# A helical minibinder against a bacterial helix-turn-helix regulator

The starting design is an 89-residue minibinder whose four helices lie against a bacterial helix-turn-helix transcriptional regulator. All structures and binding outcomes here are computed predictions, not laboratory measurements.

Target: MAAQARVLKALAHPTRLFIVDQLSRHEICVCELTDLIGADISTVSKHLSVLRSAGVLTDERRGAQVFYRLRTDAVRPVLAGAREIVQSFAREQVELAKAG

Starting design: MPPSREELSEELSEALLQIMFDAMRGASPRARREIKEIIVEAYRGERSPAEALRAFARLAEEDEEFARRFEEGFDRFVERLLRELRRLQ

Backbone model:
Amino acid sequence: MAAQARVLKALAHPTRLFIVDQLSRHEICVCELTDLIGADISTVSKHLSVLRSAGVLTDERRGAQVFYRLRTDAVRPVLAGAREIVQSFAREQVELAKAG
Amino acid sequence: MPPSREELSEELSEALLQIMFDAMRGASPRARREIKEIIVEAYRGERSPAEALRAFARLAEEDEEFARRFEEGFDRFVERLLRELRRLQ
């Protein structure tokens, strides 16, 4: 329960959900994440630190770069829910238009 | 007895939807329009779910109130879930 709680709380930020979604697809370096997110490296590094401390991801130095990868599959249900937000939100907008 | 994986996924999806709606109320009118457009485009298959998540991430880094509301809503959901699981033990 405590480990699952730490993982869930680490995902309580849209930026961290995006990072984990990217890592679910492939390993990635911090520089690419800063480009994708549009935030500076200190901000992205803080998000990565939160995720690493919760046991969600781990890192490996490869030459001059540091690469990150998922350490656990426990995040996948949260990612599935986040991806479903789009469908649920769009459905809600259609229903409101019909009622309207 | 613990909920099934399907029941947790459905509950999580509904909670995330409510959290997103509440967070959007704190965002600027322009940011709300942008997010709605991104969601509609993803629904139509014009954007991937990853592109929608990227847009939410970019908004969260630009709009402190959106990010704060999202985090607070998500934390409240997690705390309620943990309390309920402890009661079942």
């Amino acid at each position: 329960m405590a480990a699952q709680a730490r993982v869930l709380k680490a995902l309580a930020h849209p930026t961290r959900l995006f990072i984990v979604d990217q890592l679910s697809r492939h390993e990635i370096c911090v520089c690419e994440l800063t480009d994708l997110i549009g935030a500076d490296i200190s901000t992205v590094s803080k998000h990565l630190s939160v995720l690493r401390s919760a046991g969600v991801l781990t890192d490996e130095r490869r030459g001059a770069q540091v690469f990150y990868r998922l350490r656990t599959d426990a995040v996948r249900p949260v990612l599935a829910g986040a991806r479903e937000i789009v469908q649920s939100f769009a459905r809600e907008q259609v229903e409101l238009a019909k009622a309207g | 007895m613990p909920p099934s994986r399907e029941e947790l996924s459905e509950e999580l999806s509904e909670a995330l939807l409510q959290i997103m709606f509440d967070a959007m109320r704190g965002a600027s009118p322009r940011a709300r329009r942008e997010i709605k457009e991104i969601i509609v485009e993803a629904y139509r298959g014009e954007r991937s779910p990853a592109e929608a998540l990227r847009a939410f991430a970019r908004l969260a880094e630009e709009d402190e109130e959106f990010a704060r509301r999202f985090e607070e809503g998500f934390d409240r959901f997690v705390e309620r879930l943990l309390r309920e699981l402890r009661r079942l033990q």

Binder helices 1 and 2 rest on the target's C-terminal helix, around Phe89. Helix 3 crosses target Thr15 and Phe18, and helix 4 follows the target's N-terminal stretch. Each round alters the template, the best design so far, and is compared with it. Only improvements are carried forward.

## 1. Ser13→His/Leu53→Met

Binder Ser13 grazes target Gly81 and Glu84, while Leu53 rests on target Phe18 and Asp21. The variant is predicted to bind better and becomes the template. The histidine hydrogen-bonds to target Glu84 and Ser88, and the methionine adds target Leu17. Longer reach may help at either site.

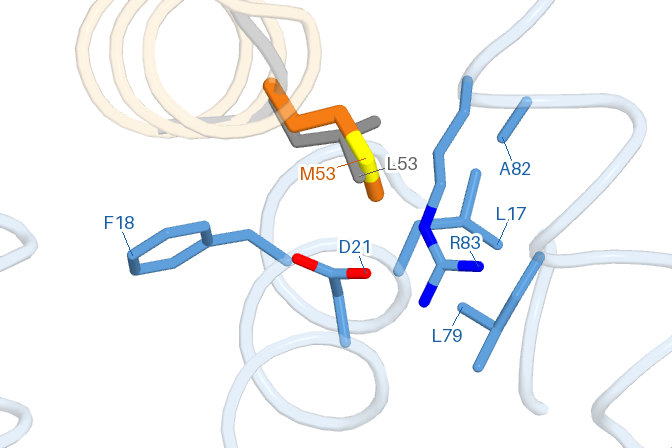
Leu53→Met, with the old side chain gray, the new one orange and target residues, including Leu17, Phe18 and Asp21, blue. These views use one predicted model apiece and draw its polar contacts as dashes; the text counts only contacts that most of the models share.

## 2. Ala42→Leu/Ala57→His

Binder Ala42 touches target Val86. Ala57 nestles against target Thr15 and Phe18, its backbone hydrogen-bonded to the threonine. This pair is predicted to bind far worse. No reliable pose emerges, possibly because histidine is too large for the alanine's niche.

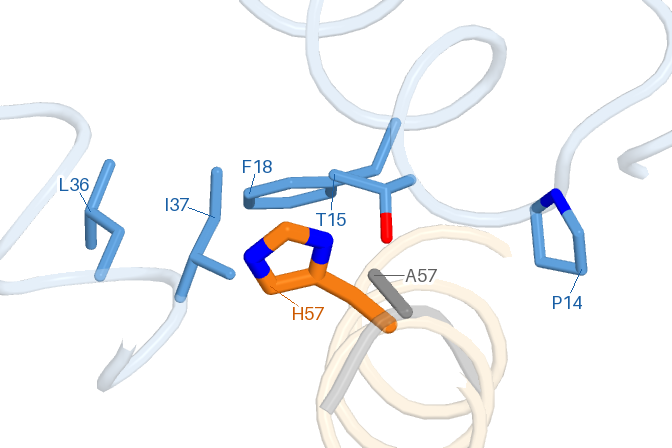
Ala57→His, laid onto the template's pose, beside target Thr15 and Phe18.

## 3. Ile39→Leu/Val78→Ala

Binder Ile39 meets target Phe89 and Ala90, and Val78 meets target Leu8 and Lys9. Predicted binding is essentially unchanged, so the template stays. Leucine keeps both partners, while alanine keeps only Leu8, suggesting that the contact with Lys9 matters little.

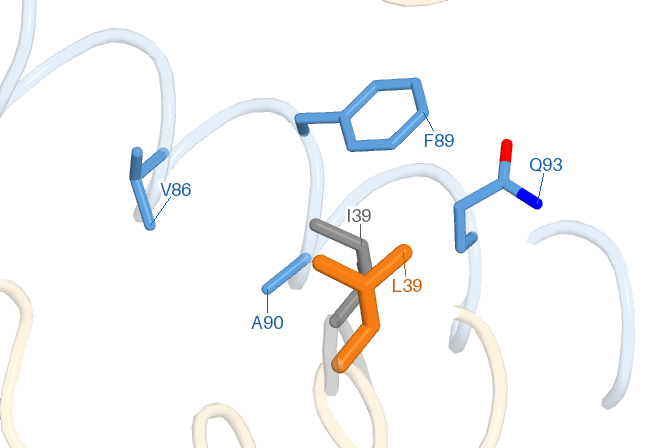
Ile39→Leu beside target Phe89 and Ala90.

## 4. Ala50→His/Arg54→Phe

Binder Ala50 skims target Phe18, Asp21 and Arg25. Arg54 lies on target Phe18 and Leu36, hydrogen-bonding to the latter's backbone. The result is a far poorer predicted binder. Histidine bonds to target Asp21, but the pose shifts and binder positions 54 and 58 both lose their bonds to Leu36. Phenylalanine offers no donor to a backbone carbonyl, which may contribute.

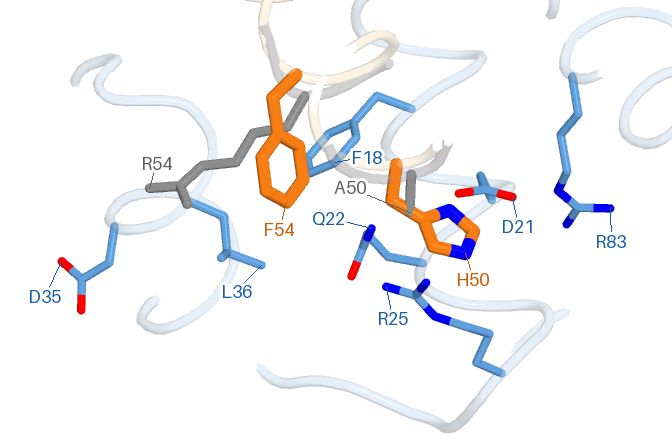
Ala50→His/Arg54→Phe near target Phe18, Asp21, Arg25 and Leu36.

## 5. Phe21→Met/Phe66→Trp

Binder Phe21 leans on target Phe89, and Phe66 brushes target Pro14. The design is predicted to bind worse. Tryptophan settles against the proline, but methionine finds no stable partner. Losing cover over Phe89 plausibly outweighs the gain.

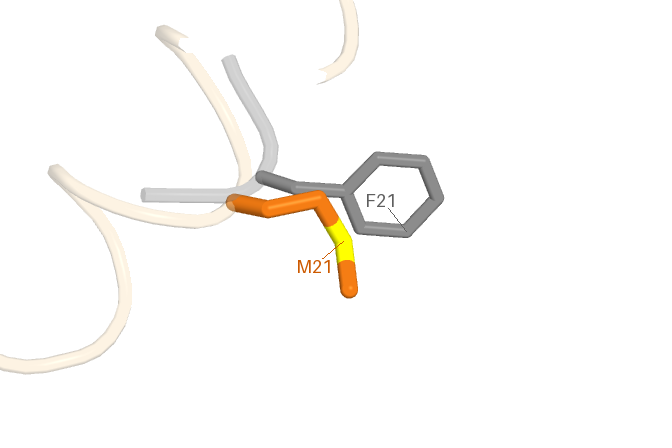
Phe21→Met, with the old binder laid onto the new pose and no target residue near enough to draw.

## 6. Tyr43→Phe/Ala57→Glu

Binder Tyr43 covers target Ala90, Arg91 and Val94, while Ala57 adjoins target Thr15 and Phe18. Together the substitutions give a much poorer predicted binder, with no dependable pose. A charge in the alanine's tight site is a likely problem, though the missing tyrosine hydroxyl could also count.

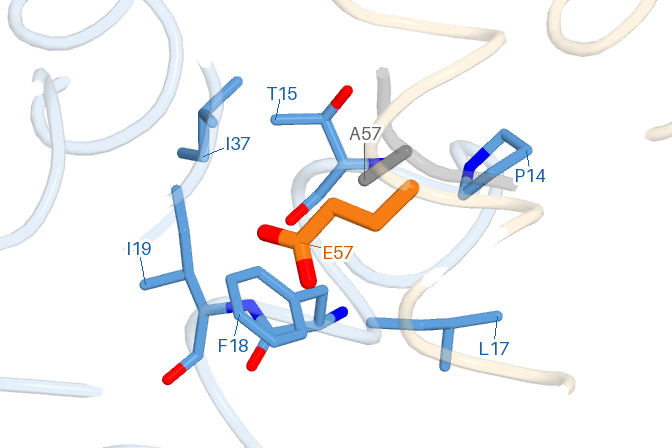
Ala57→Glu, laid onto the template's pose, near target Pro14, Thr15 and Phe18.

## 7. Ala50→Gly/Ala57→Gly

Both binder alanines face target Phe18, Ala50 loosely and Ala57 closely. Without their methyl groups, the design is predicted to bind far worse. Gly57 retains the backbone bond to target Thr15 but loses its packing, and binder Arg58 releases target Leu36 and Ile37. Two glycines may also loosen helix 3.

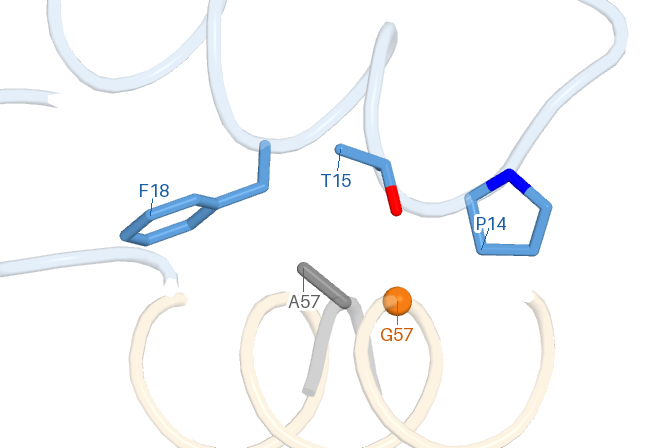
Ala57→Gly beside target Pro14, Thr15 and Phe18.

## 8. Ala42→Leu/Val78→Ile

Binder Ala42 contacts target Val86, and Val78 contacts target Leu8 and Lys9. The variant is predicted to bind about equally well and is not kept. Leucine adds target Gln87 and Ala90 to no evident benefit, and isoleucine preserves valine's contacts. Tolerance of Leu42 points to His57 as the trouble in round 2.

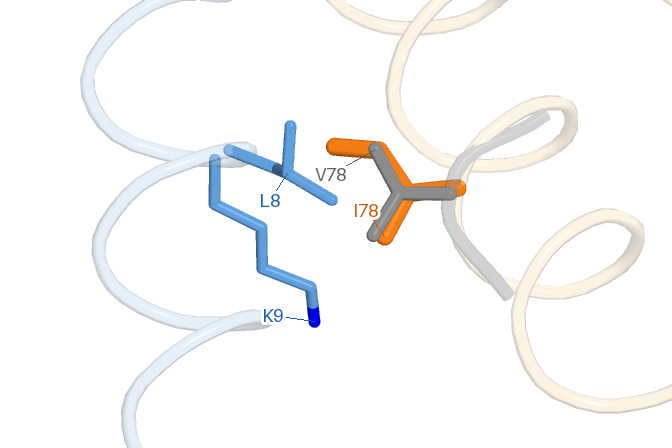
Val78→Ile beside target Leu8 and Lys9.

## 9. Arg54→Val/Phe74→Leu

Binder Arg54 spans target Phe18 and Leu36, and Phe74 spans target Leu8 and Ala12. Predicted binding is far worse. Valine reaches only Phe18, forfeiting the backbone hydrogen bond, and leucine reaches only Ala12. Both seem too short to bridge their sites.

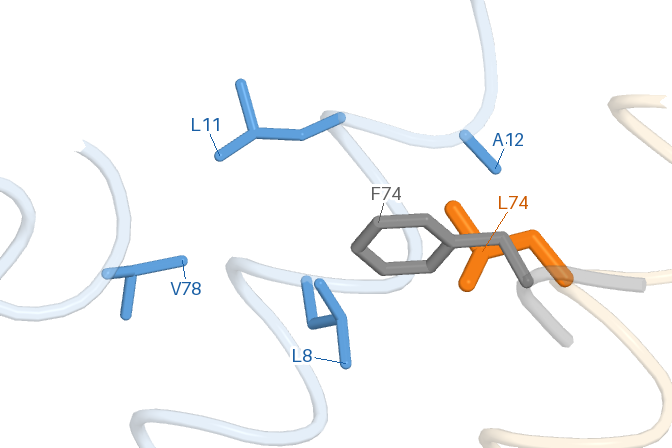
Phe74→Leu near target Leu8, Leu11 and Ala12.

## 10. Glu61→Phe/Leu85→Pro

Binder Glu61 hydrogen-bonds to target Thr15 and His47, while Leu85 touches target Met1. This is a far poorer predicted binder, and its placement is uncertain. Either change could be responsible, since phenylalanine cannot replace those bonds and proline disrupts helices.

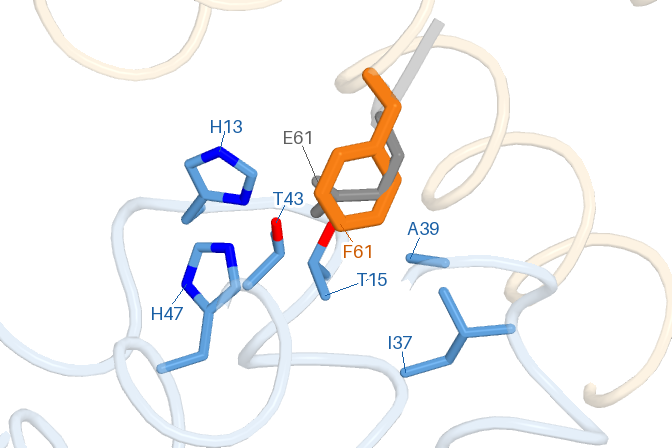
Glu61→Phe near target Thr15 and His47.

## 11. Ala67→Phe/Asp75→Leu

Binder Ala67 sits against target His13, and Asp75 just reaches target Lys9 and Ala12. The pair is predicted to bind much worse. Phenylalanine keeps the histidine contact and leucine packs against Lys9 and Ala12, so the contacts offer little explanation. Removing a negative charge near the lysine may be costly.

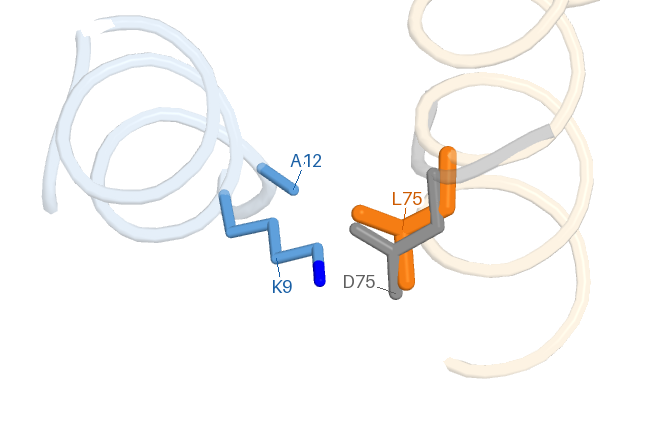
Asp75→Leu beside target Lys9 and Ala12.

## 12. Arg54→Phe/Phe74→Leu

Binder Arg54 bonds to the backbone of target Leu36, and Phe74 covers target Leu8 and Ala12. A far poorer predicted binder results. Phe54 touches target Phe18 and Leu36 without the bond, and Leu74 again misses Leu8. Restoring bulk at position 54 apparently cannot repair the losses of round 9.

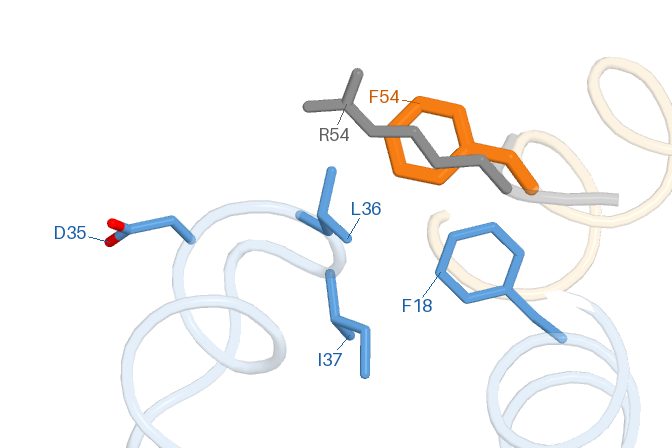
Arg54→Phe beside target Phe18 and Leu36.

## 13. Glu61→Asp/Leu82→Val

Binder Glu61 bonds to target Thr15 and His47, and Leu82 rests on target Ala5. With both shortened, the design is predicted to bind far worse. Aspartate keeps the bonds but not the packing against Thr15, and valine merely grazes target Met1. Binder Ala57 and Arg58 also lose contacts, perhaps because the shorter acid tugs on helix 3.

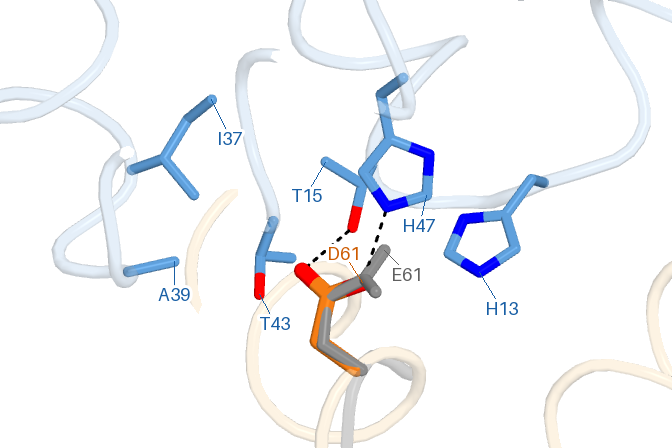
Glu61→Asp near target Thr15 and His47, with the old binder laid onto the new pose.

## 14. His13→Ser/Phe70→Met

Binder His13 bonds to target Glu84 and Ser88, while Phe70 sits among target Ala12, His13, Pro14 and Leu17. The variant is a much poorer predicted binder. Serine loses the bonds and methionine retains only Pro14. A new salt bridge from binder Glu71 to target Arg16 seems insufficient compensation.

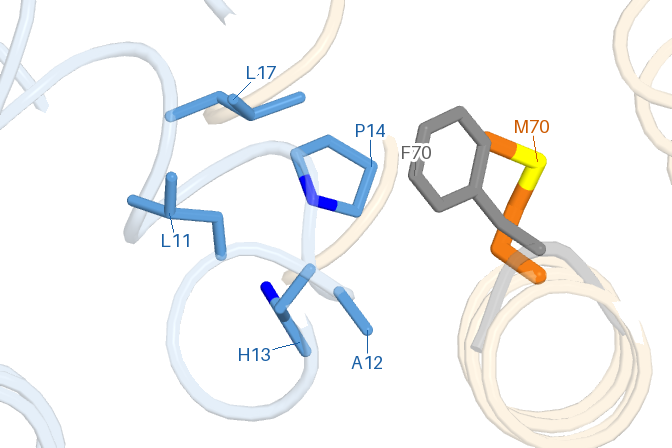
Phe70→Met among target Ala12, His13, Pro14 and Leu17.

## 15. Ala60→Asp/Ala67→Thr

Binder Ala60 and Ala67 abut target Pro14 and His13, respectively. The design is predicted to bind far worse and has no trustworthy pose. Larger, more polar side chains may fit poorly here, and both favor helices less than alanine does.

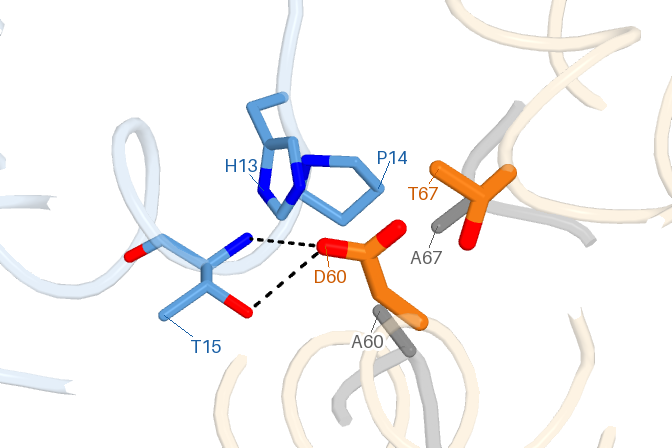
Ala60→Asp/Ala67→Thr near target His13, Pro14 and Thr15.

## 16. Phe21→Arg/Val78→Ala

Binder Phe21 touches target Phe89, and Val78 touches target Leu8 and Lys9. This variant is a better predicted binder and becomes the template. Arginine keeps the Phe89 contact, unlike methionine earlier, and adds a salt bridge to target Glu92. Alanine retains Leu8. Since Val78→Ala was part of a neutral pair in round 3, arginine is the likelier contributor, though it is never tested alone.

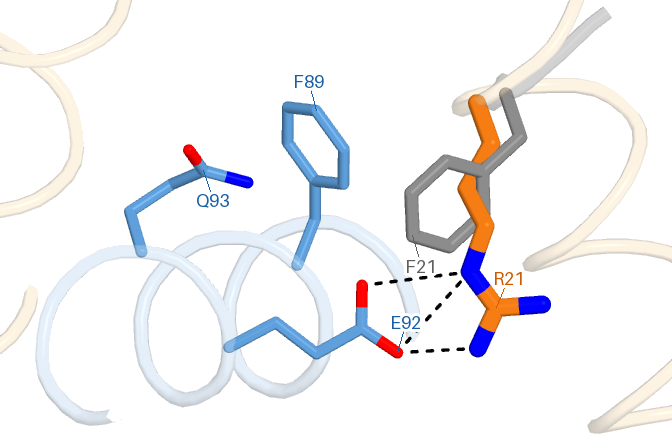
Phe21→Arg beside target Phe89, Glu92 and Gln93.

## 17. Ser9→Gly/Arg86→Asn

Binder Ser9 has no lasting target contact, and Arg86 lies against target Met1. Predicted binding hardly changes, and the template stands. Glycine remains unengaged and asparagine only brushes Met1, suggesting that both positions are peripheral.

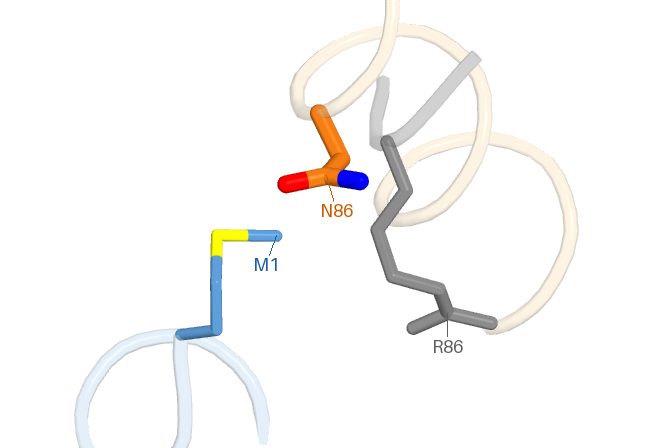
Arg86→Asn beside target Met1.

## 18. Ala50→Thr/Phe56→Met

Binder Ala50 skims target Phe18, Asp21, Gln22 and Arg25, while Phe56 presses on target Val86. The outcome is a poorer predicted binder. Threonine hydrogen-bonds to Asp21 and Arg25, but methionine scarcely reaches Val86. New polar bonds, which compete with water, may not repay the lost packing.

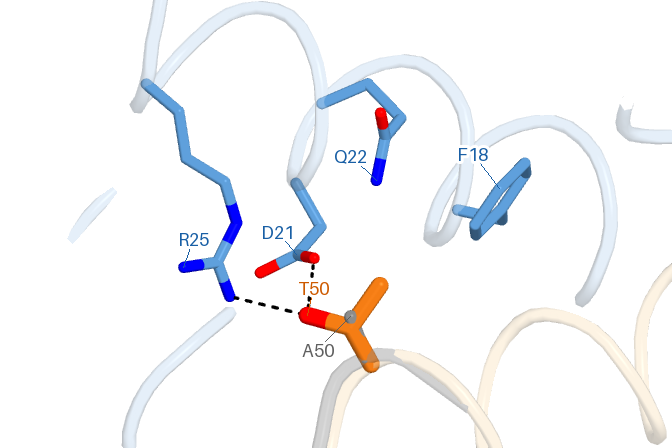
Ala50→Thr near target Asp21 and Arg25.

## 19. His13→Lys/Met24→Tyr

Binder His13 touches target Ile85 and bonds to target Ser88, while Met24 meets target Phe89. The variant is predicted to bind far worse. Lysine keeps Ile85 but loses the bond, and tyrosine makes no steady contact. Binder Leu17, Met20 and Arg21 also shed contacts, suggesting that helix 1 sits less snugly.

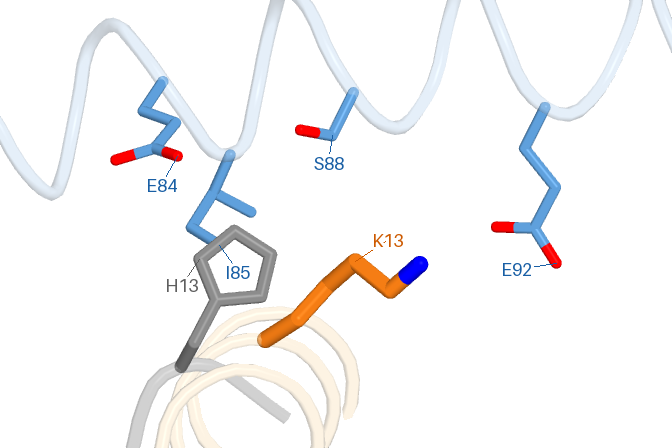
His13→Lys near target Ile85 and Ser88.

## The best design and what the target wants

The round 16 template is the best overall. It carries Ser13→His/Phe21→Arg/Leu53→Met/Val78→Ala, has a confidently modelled interface and is predicted to bind far better than the starting design.

Final design: MPPSREELSEELHEALLQIMRDAMRGASPRARREIKEIIVEAYRGERSPAEAMRAFARLAEEDEEFARRFEEGFDRFAERLLRELRRLQ

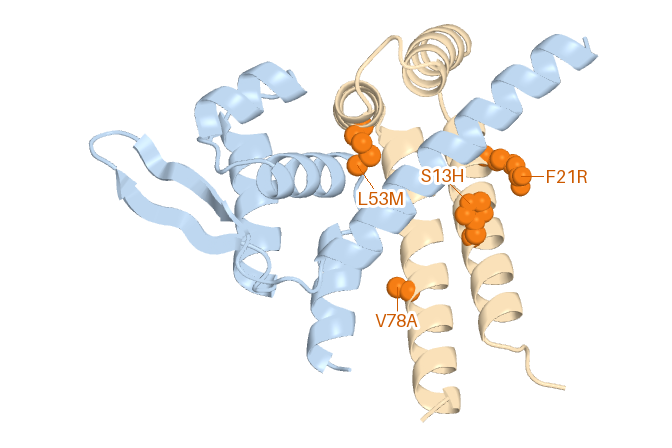
The final complex, with the target pale blue, the binder pale orange and side chains that differ from the start as orange spheres.

Because substitutions come in pairs, preferences at single positions are inferred. Along the target's C-terminal helix, the predictions favor packing combined with polar partnerships: binder His13 bonding to target Ser88, Met24 covering target Phe89, and Arg21 touching that ring while pairing with target Glu92.

On binder helix 3, they favor a long nonpolar side chain at 53, arginine at 54 to bond with the target's backbone, alanines at 57 and 60, and glutamate at 61 to reach target Thr15 and His47. They also favor keeping the binder's aromatic rings at 56, 70 and 74, alanine at 67, leucine at 82 and an acid at 75, which finally pairs with target Lys9.

Binder positions 9, 39, 42, 78 and 86 tolerate the changes tried. The predictions disfavor crowding the close-fitting alanines, shortening side chains that bridge the central contacts, trading hydrogen-bonding groups for hydrophobic bulk, and placing glycine or proline at helical positions that touch the target.